# Tuning an antibody Fv against a phage tail assembly protein

The target is a phage tail assembly protein from Pasteurellaceae: MSNQAVETLKNLRVYTTYQLKHPVDLADGTRLTEINLRRLKGKDLGDFEEKRLDSKHEYQMVKFFVNRLSNLTFEDIDELDGIDINGLTVLIVDLLLEGKPKASES

The starting Fv, numbered sequentially along each chain: VH: QITLKESGPTLVKPTQTLTLTCTFSGFSLSTSDFAVSWIRQPPGKALEWLASIFSNDEKDNNPSLKSRLTVTKDTSKNQVVLTMTNMDPVDTATYYCARMDHKNYKGNIFDIWGQGTLVTVSS VL: DIQMTQSPSSLSTSVGDRVTITCRASQDIIPYLAWYQQKPGKAPKLLIYAAKYLQSGVASRFSGSGSGTDFTFTISSLQPEDVATYFCQQSHGDPLTFGQGTKLEIK

Modelled complex:
Amino acid sequence: MSNQAVETLKNLRVYTTYQLKHPVDLADGTRLTEINLRRLKGKDLGDFEEKRLDSKHEYQMVKFFVNRLSNLTFEDIDELDGIDINGLTVLIVDLLLEGKPKASES
Amino acid sequence: QITLKESGPTLVKPTQTLTLTCTFSGFSLSTSDFAVSWIRQPPGKALEWLASIFSNDEKDNNPSLKSRLTVTKDTSKNQVVLTMTNMDPVDTATYYCARMDHKNYKGNIFDIWGQGTLVTVSS
Amino acid sequence: DIQMTQSPSSLSTSVGDRVTITCRASQDIIPYLAWYQQKPGKAPKLLIYAAKYLQSGVASRFSGSGSGTDFTFTISSLQPEDVATYFCQQSHGDPLTFGQGTKLEIK
């Protein structure tokens, strides 16, 4: 079973998907075009809080959650285009704020 | 109820040192959730962030003013003190202290503000 | 420094109208933008954080959108108590910087 296949089975409960603007070739030979993320769980939040990161550690936050919620390694995340890191930041912020009132027009 | 209040002189002369105290209640700087910041607003102009002080004594200063600013805290008194040297008439402004929420999914935002104190720099 | 450019600088409109204010950052600030309301002689009040999330206790007629460099603030139906100056603040980089504001008046 390939490393990608094992990682895919680990993430069977896909909650949301980020489409890469700049696809990348991963070290395992896989061409990555999208990143599938599962739902946050209490352990993910607790483990993140133990890192005691704040607004000065934005990339560390993004790497933590993308690694935790997807099949990507830290090395895979470091190979992503900066535009896609910014897009993932927006997505991660939205996941962390899920359930808070959005100030959107209705 | 969370409150912050600025106190200190309302009139200083050019070249003098300004010292302002922020006294707050309803939260503590003994935890890492919040910081206290100083922001000023010259009459009719934009707000300008001056400095922040964190629970771990880390400080951030506006680089344009760094040599003139000192910020300290006394956690037991719930006080933060701003000192600004060599005041000039262009420093005439309303000075605010504010609570800063600095969680990385929010950025650095000012969720509770003091009423402000007008400081006039005039001979 | 990240410059924040607001438009318009002032706006006069009627009760019940939809109000739109824009804010442009000189560099990418991702979603890290806040909106504040300031009434004459008063301290600013936080309305919106992270571009589009409503601060607790803020009326739902206020909204925001955008990411990157271009951001929009909207009042869906202007109320008399909304007469104030509104300004954005980038919450991403140091120094933290503010827009110069938009003065909102009722005709």

All structures and binding effects described here are predicted by computation, and none is measured in a laboratory.

## Light CDR2 and the target helix around D94

The light Y53D form of the binder is predicted to grip the target far less tightly than the starting design, which remains our reference. Light Y53 hydrogen-bonds to target D94 and lies against target L97 and K102. With aspartate, the complex cannot be modelled reliably, so there are no new contacts to read. We can infer that removing the ring and placing a negative charge near another are both unfavorable.

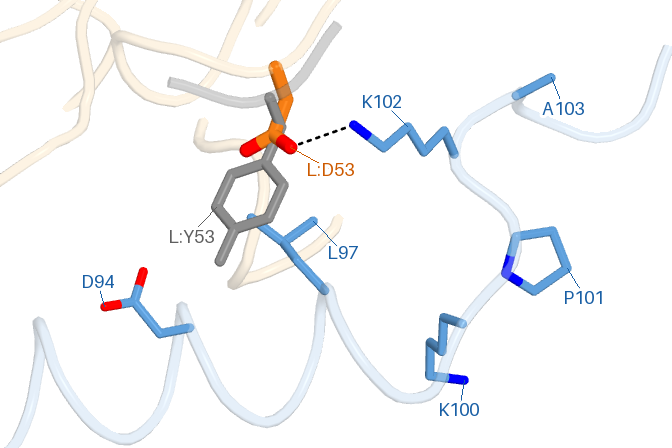
Light Y53D near target D94, L97 and K102, with the old side chain gray, the new one orange and target residues blue. These views use one predicted model apiece and draw its polar contacts as dashes; a bond that most other predictions lack is treated as absent in the text.

## The heavy loops and the target loop around D54

The predicted effect of heavy N104Y, in CDR3, is that binding gets stronger. The asparagine touches target F48, D54, S55 and M61 and hydrogen-bonds to the D54 backbone. Tyrosine gives up that bond and the S55 contact, but reaches target L96 and bonds to target E49. Nearby, heavy H102 gains a hydrogen bond to target D54, while heavy Y105 loses contact with target V93. The ring plausibly suits this partly hydrophobic patch better than an amide does. This mutant becomes the reference.

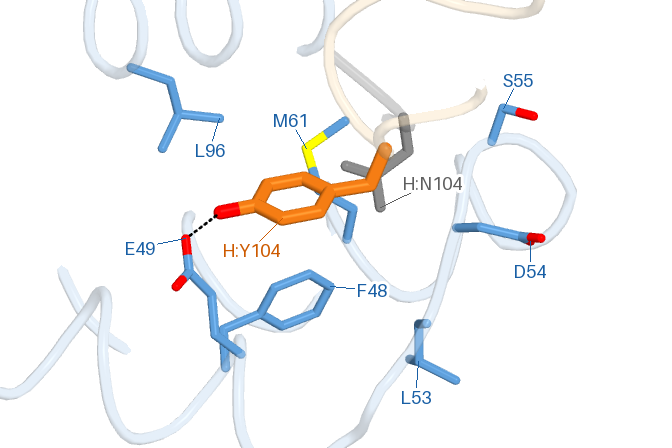
Heavy N104Y among target F48, E49, D54, M61 and L96.

The heavy F54W variant is expected to show weaker binding than the reference. This CDR2 phenylalanine only grazes target K56, whereas tryptophan rests against it. The contacts do not explain the loss, a reminder that more contact need not mean a better design. Phenylalanine stays.

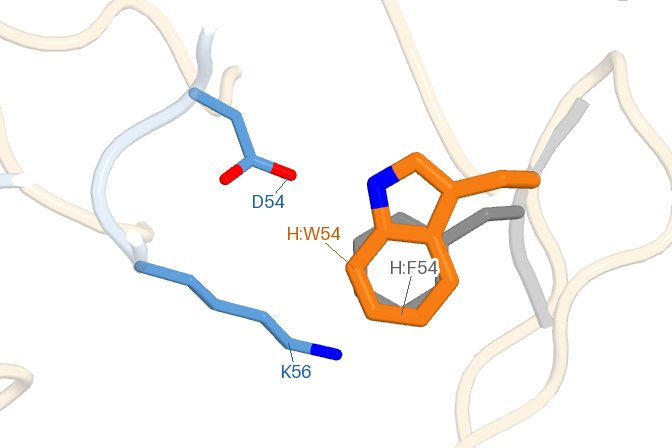
Heavy F54W beside target D54 and K56.

## The light loops along the target helices

The light Y32D substitution sharply reduces predicted affinity for the target. In CDR1, the tyrosine covers target E58, T89 and V93. Aspartate loses that packing and puts its negative charge close to target E58, and the bond from heavy H102 to target D54 also disappears. Repulsion probably adds to the cost of losing the ring, and the reference is unchanged.

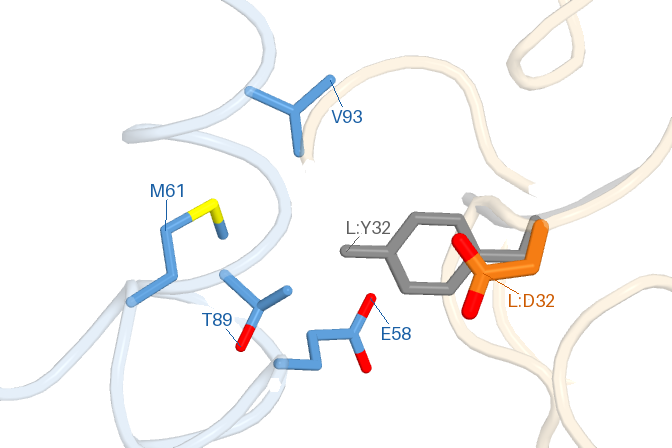
Light Y32D with target E58, M61, T89 and V93.

Per the model, predicted binding after light D28E/H92L moves downward relative to the reference. In CDR1, light D28 hydrogen-bonds to target N86, which the longer glutamate merely touches. In CDR3, light H92 bonds to target E58, while leucine instead bonds through its backbone to target S55. Light D94 gains a salt bridge to target K56, but heavy H102 loses its hold on target D54 and its backbone bond to S55. The lost hydrogen bonds may outweigh the gains, though we cannot assign the effect to either substitution. Neither is kept.

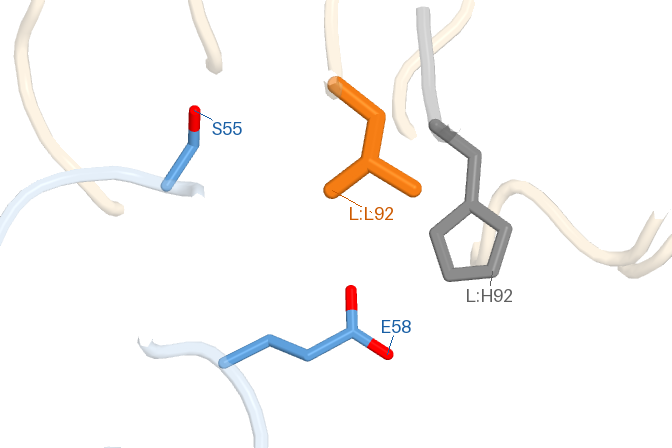
Light H92L near target S55 and E58.

As a variant of the reference, light P31S/A50M is expected to be a much weaker binder. Light P31 sits against target V90, which serine scarcely reaches. In CDR2, light A50 only brushes target V93 and L97, and methionine presses against V93. Meanwhile, light Y32 loses its own contact with that valine, and heavy H102 loses its backbone bond to target S55. Lost packing at light 31, crowding at light 50, or both could be responsible. The pair is dropped.

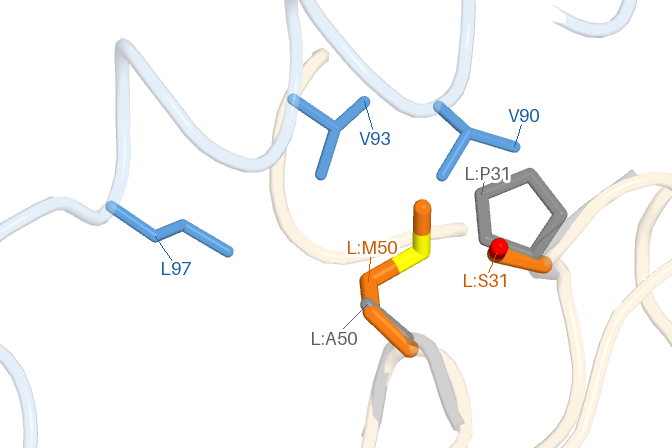
Light P31S/A50M facing target V90, V93 and L97.

The light Y53L form is predicted to hold the target far less tightly than the reference. As with aspartate, no dependable bound arrangement emerges. Leucine is hydrophobic, but it has neither the flat ring that meets target L97 and K102 nor the hydroxyl that bonds to target D94. Nonpolar character alone seems insufficient here, and tyrosine remains.

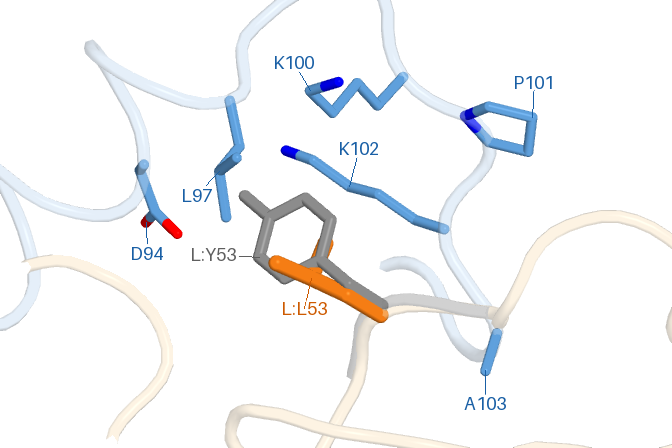
Light Y53L with target D94, L97 and K102.

## Heavy CDR3 and the patch around target M61

The expected effect of heavy Y104R is that binding gets much weaker. Arginine abandons the tyrosine's contacts with target F48, E49, D54, M61 and L96, instead bonding to the target S55 backbone and forming a salt bridge with target E58. Heavy H102 also loses its bonds to target D54 and S55. Apparently a new salt bridge cannot repay leaving the hydrophobic patch and unsettling a neighbor. The reference keeps tyrosine.

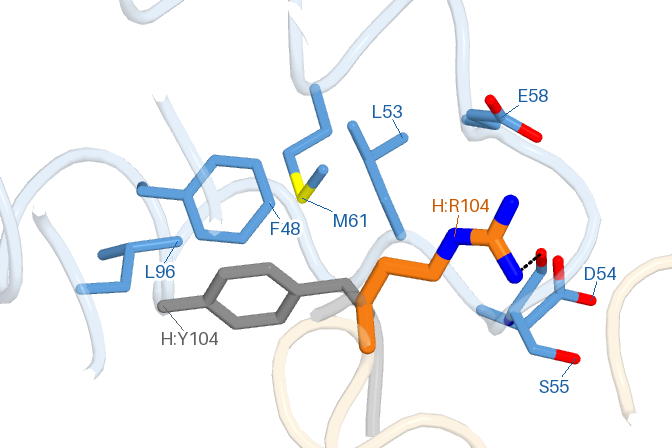
Heavy Y104R among target F48, S55, E58 and M61.

The heavy H102F variant is predicted to bind far more weakly than the reference. Histidine lies against target D54, hydrogen-bonds to it, and pairs backbone to backbone with target S55. Phenylalanine retains only a glancing contact with S55, although light D94 gains a salt bridge to target K56. A ring without polar atoms probably cannot seat this part of CDR3 against the polar target loop, and histidine is retained.

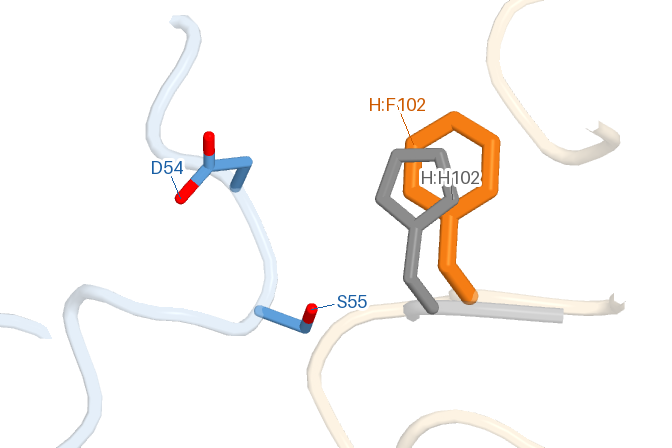
Heavy H102F beside target D54 and S55.

The heavy Y104N/light D28T substitutions greatly reduce computed affinity. Asparagine touches target F48, D54, S55 and M61 and bonds to the target L53 backbone, but loses the tyrosine's reach to E49 and L96. Threonine at light 28 forfeits the hydrogen bond to target N86, and heavy H102 no longer bonds to target D54. Asparagine has already fared worse than tyrosine at heavy 104, so it probably contributes, but the threonine's share is not isolated. Neither is carried forward.

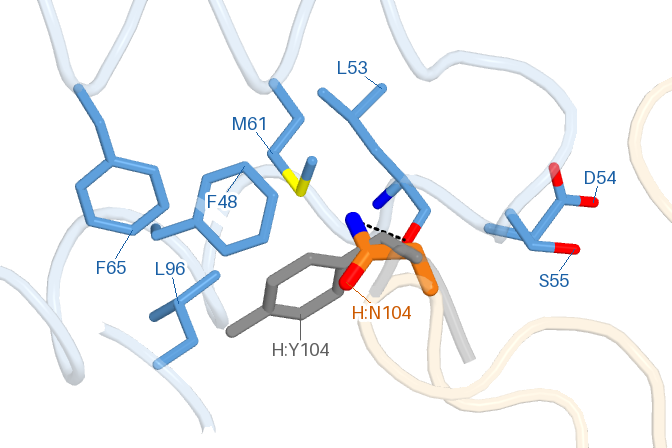
Heavy Y104N with target F48, L53, D54, M61 and L96.

Modelled binding after heavy Y104A/light D28P moves downward from the reference. Alanine contacts target L53, D54 and M61, but not F48, E49 or L96. Proline at light 28 gives up the bond to target N86 and finds no lasting contact. Light I30 also slips off target T89, and heavy H102 off target D54. With two regions disturbed at once, we cannot conclude that a small residue at heavy 104 is itself harmful. The reference stands.

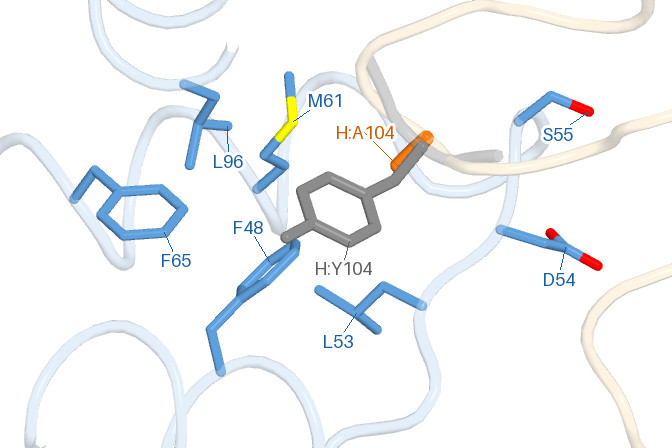
Heavy Y104A near target L53, D54 and M61.

As a variant of the reference, heavy Y104T is predicted to be a stronger binder. Threonine loses target E49 and L96, keeps F48, D54 and M61, and adds L53. Heavy Y105 regains target V93 as light Y32 loses it. So a large ring is not required at heavy 104. A reading consistent with the variants so far is that the site favors an uncharged residue with some nonpolar surface, and that a compact one may let heavy Y105 settle better. This mutant becomes the reference.

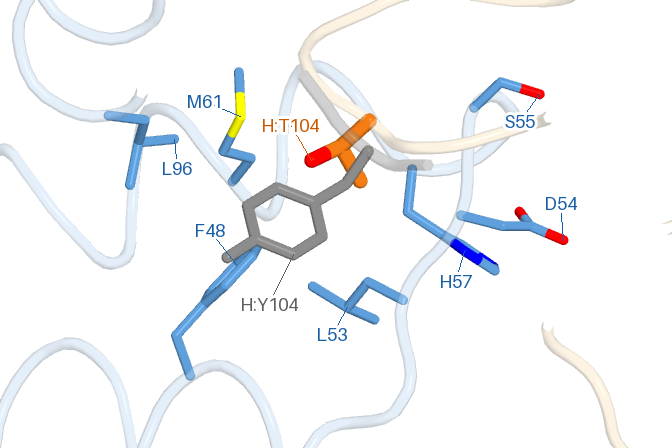
Heavy Y104T among target F48, L53, D54 and M61.

## Where light CDR2 meets target D94 and L97

The light Y53R form is expected to grip the target less tightly. Arginine replaces the hydrogen bond to target D94 with a salt bridge and still lies against target L97, but loses the contact with target K102. The penalty is milder than those seen for aspartate and leucine, perhaps because arginine supplies both a partner for the acid and some packing surface. Tyrosine stays in the reference.

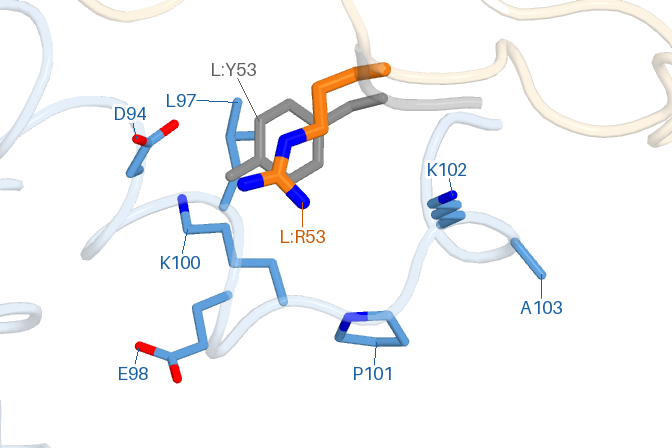
Light Y53R beside target D94, L97 and K102.

The predicted effect of heavy H102V/light Y53F is that binding gets much weaker. Valine preserves the histidine's backbone bond to target S55, and heavy F54 comes to rest against target K56. Phenylalanine at light 53 still meets target L97 and K102, but cannot bond to target D94. The missing hydroxyl is a plausible cause, in line with the other substitutions there, yet replacing the histidine may also matter. Neither substitution is kept.

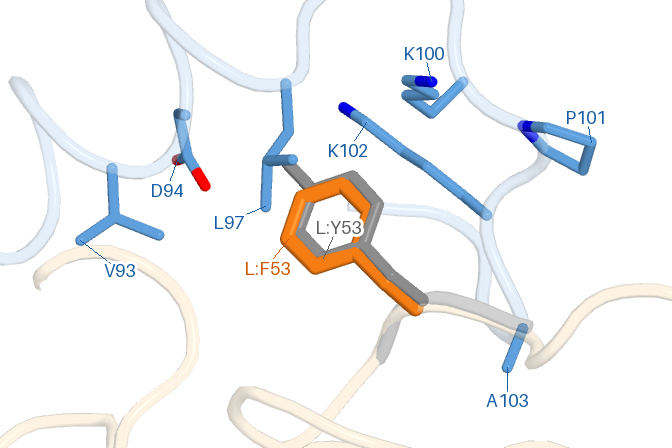
Light Y53F with target D94, L97 and K102.

## The CDR contacts around target M61 and V93

The heavy T104P/light P31I variant is expected to show stronger binding than the reference. Proline at heavy 104 keeps target L53, D54 and M61 while releasing F48, and heavy Y105 gains contact with target M61. Isoleucine at light 31 meets target V90 and V93, just as the proline it replaces does. The new proline may steady heavy CDR3, and isoleucine may fit the two valines more snugly, but the gain belongs to the pair. Both enter the reference.

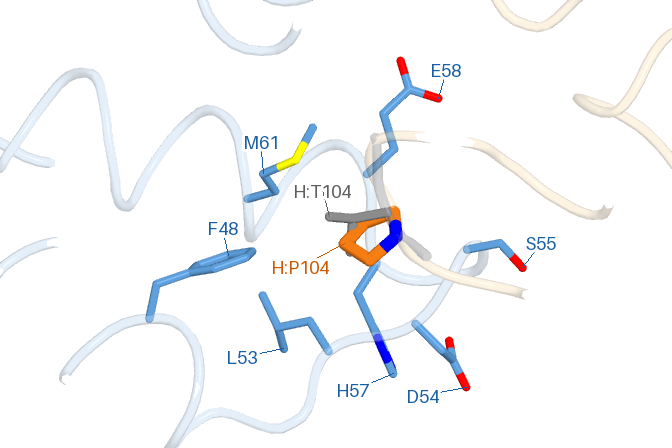
Heavy T104P among target F48, L53, D54 and M61.

The heavy P104S/I109Y substitutions strongly reduce predicted affinity. Serine touches only target D54, losing L53 and M61, and neither residue at heavy 109 makes a persistent target contact. Heavy H102 loses its backbone bond to target S55, heavy Y105 leaves target V93, and light Y49 leaves target L97. Heavy E58 also ends up near the like-charged target D54. Light I48 and G64 gain contacts with target A103, apparently too little to compensate. Serine may be too polar and flexible, or the added tyrosine may reshape the loop indirectly. The pair is discarded.

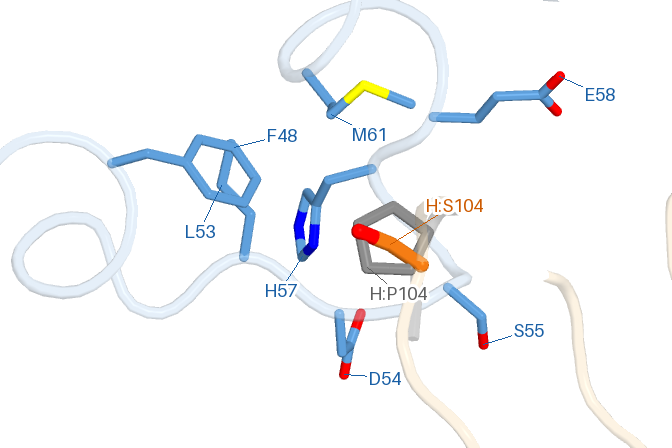
Heavy P104S near target L53, D54 and M61.

## The interface as a whole

The best design overall carries heavy N104P/light P31I relative to the start, and its predicted binding is far stronger, with a confidently modelled interface.

Its sequence: VH: QITLKESGPTLVKPTQTLTLTCTFSGFSLSTSDFAVSWIRQPPGKALEWLASIFSNDEKDNNPSLKSRLTVTKDTSKNQVVLTMTNMDPVDTATYYCARMDHKPYKGNIFDIWGQGTLVTVSS VL: DIQMTQSPSSLSTSVGDRVTITCRASQDIIIYLAWYQQKPGKAPKLLIYAAKYLQSGVASRFSGSGSGTDFTFTISSLQPEDVATYFCQQSHGDPLTFGQGTKLEIK

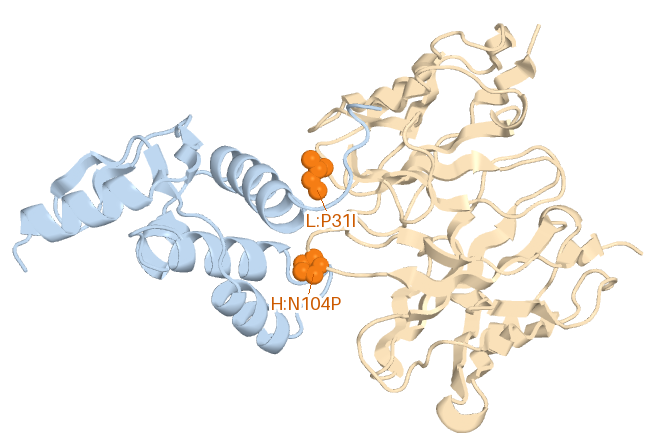
The final complex, with the target pale blue, the binder pale orange and the side chains that differ from the start as orange spheres.

On the heavy chain, the predictions favor a compact, uncharged residue with nonpolar surface at position 104, set against target L53, D54 and M61. Threonine has support as a single substitution, and proline in combination with light I31. Next door, the ring of heavy Y105 spans target F48, M61, V93, L96 and L97. Polar contacts hold the adjacent target loop: heavy H102 and N108 bond to target S55, and heavy E58 and D60 form salt bridges with target K56. The roles of heavy Y105, N108, E58 and D60 rest on the modelled structure alone.

On the light chain, the predictions favor tyrosine at 53, which both bonds to target D94 and packs against target L97 and K102. They also favor keeping tyrosine at 32, over target E58 and T89. Less certainly, since the evidence comes from paired substitutions, they favor a hydrophobic side chain at 31 for target V90 and V93, and aspartate at 28 for target N86.

The predictions argue against aspartate at light 32 or 53, where acidic target residues lie close, and against leucine or arginine at light 53. They likewise disfavor arginine at heavy 104, phenylalanine at heavy 102 and tryptophan at heavy 54. Across these mutants, a new salt bridge does not make up for lost packing and hydrogen bonds, so the favored design improves the nonpolar fit while leaving the polar anchors in place.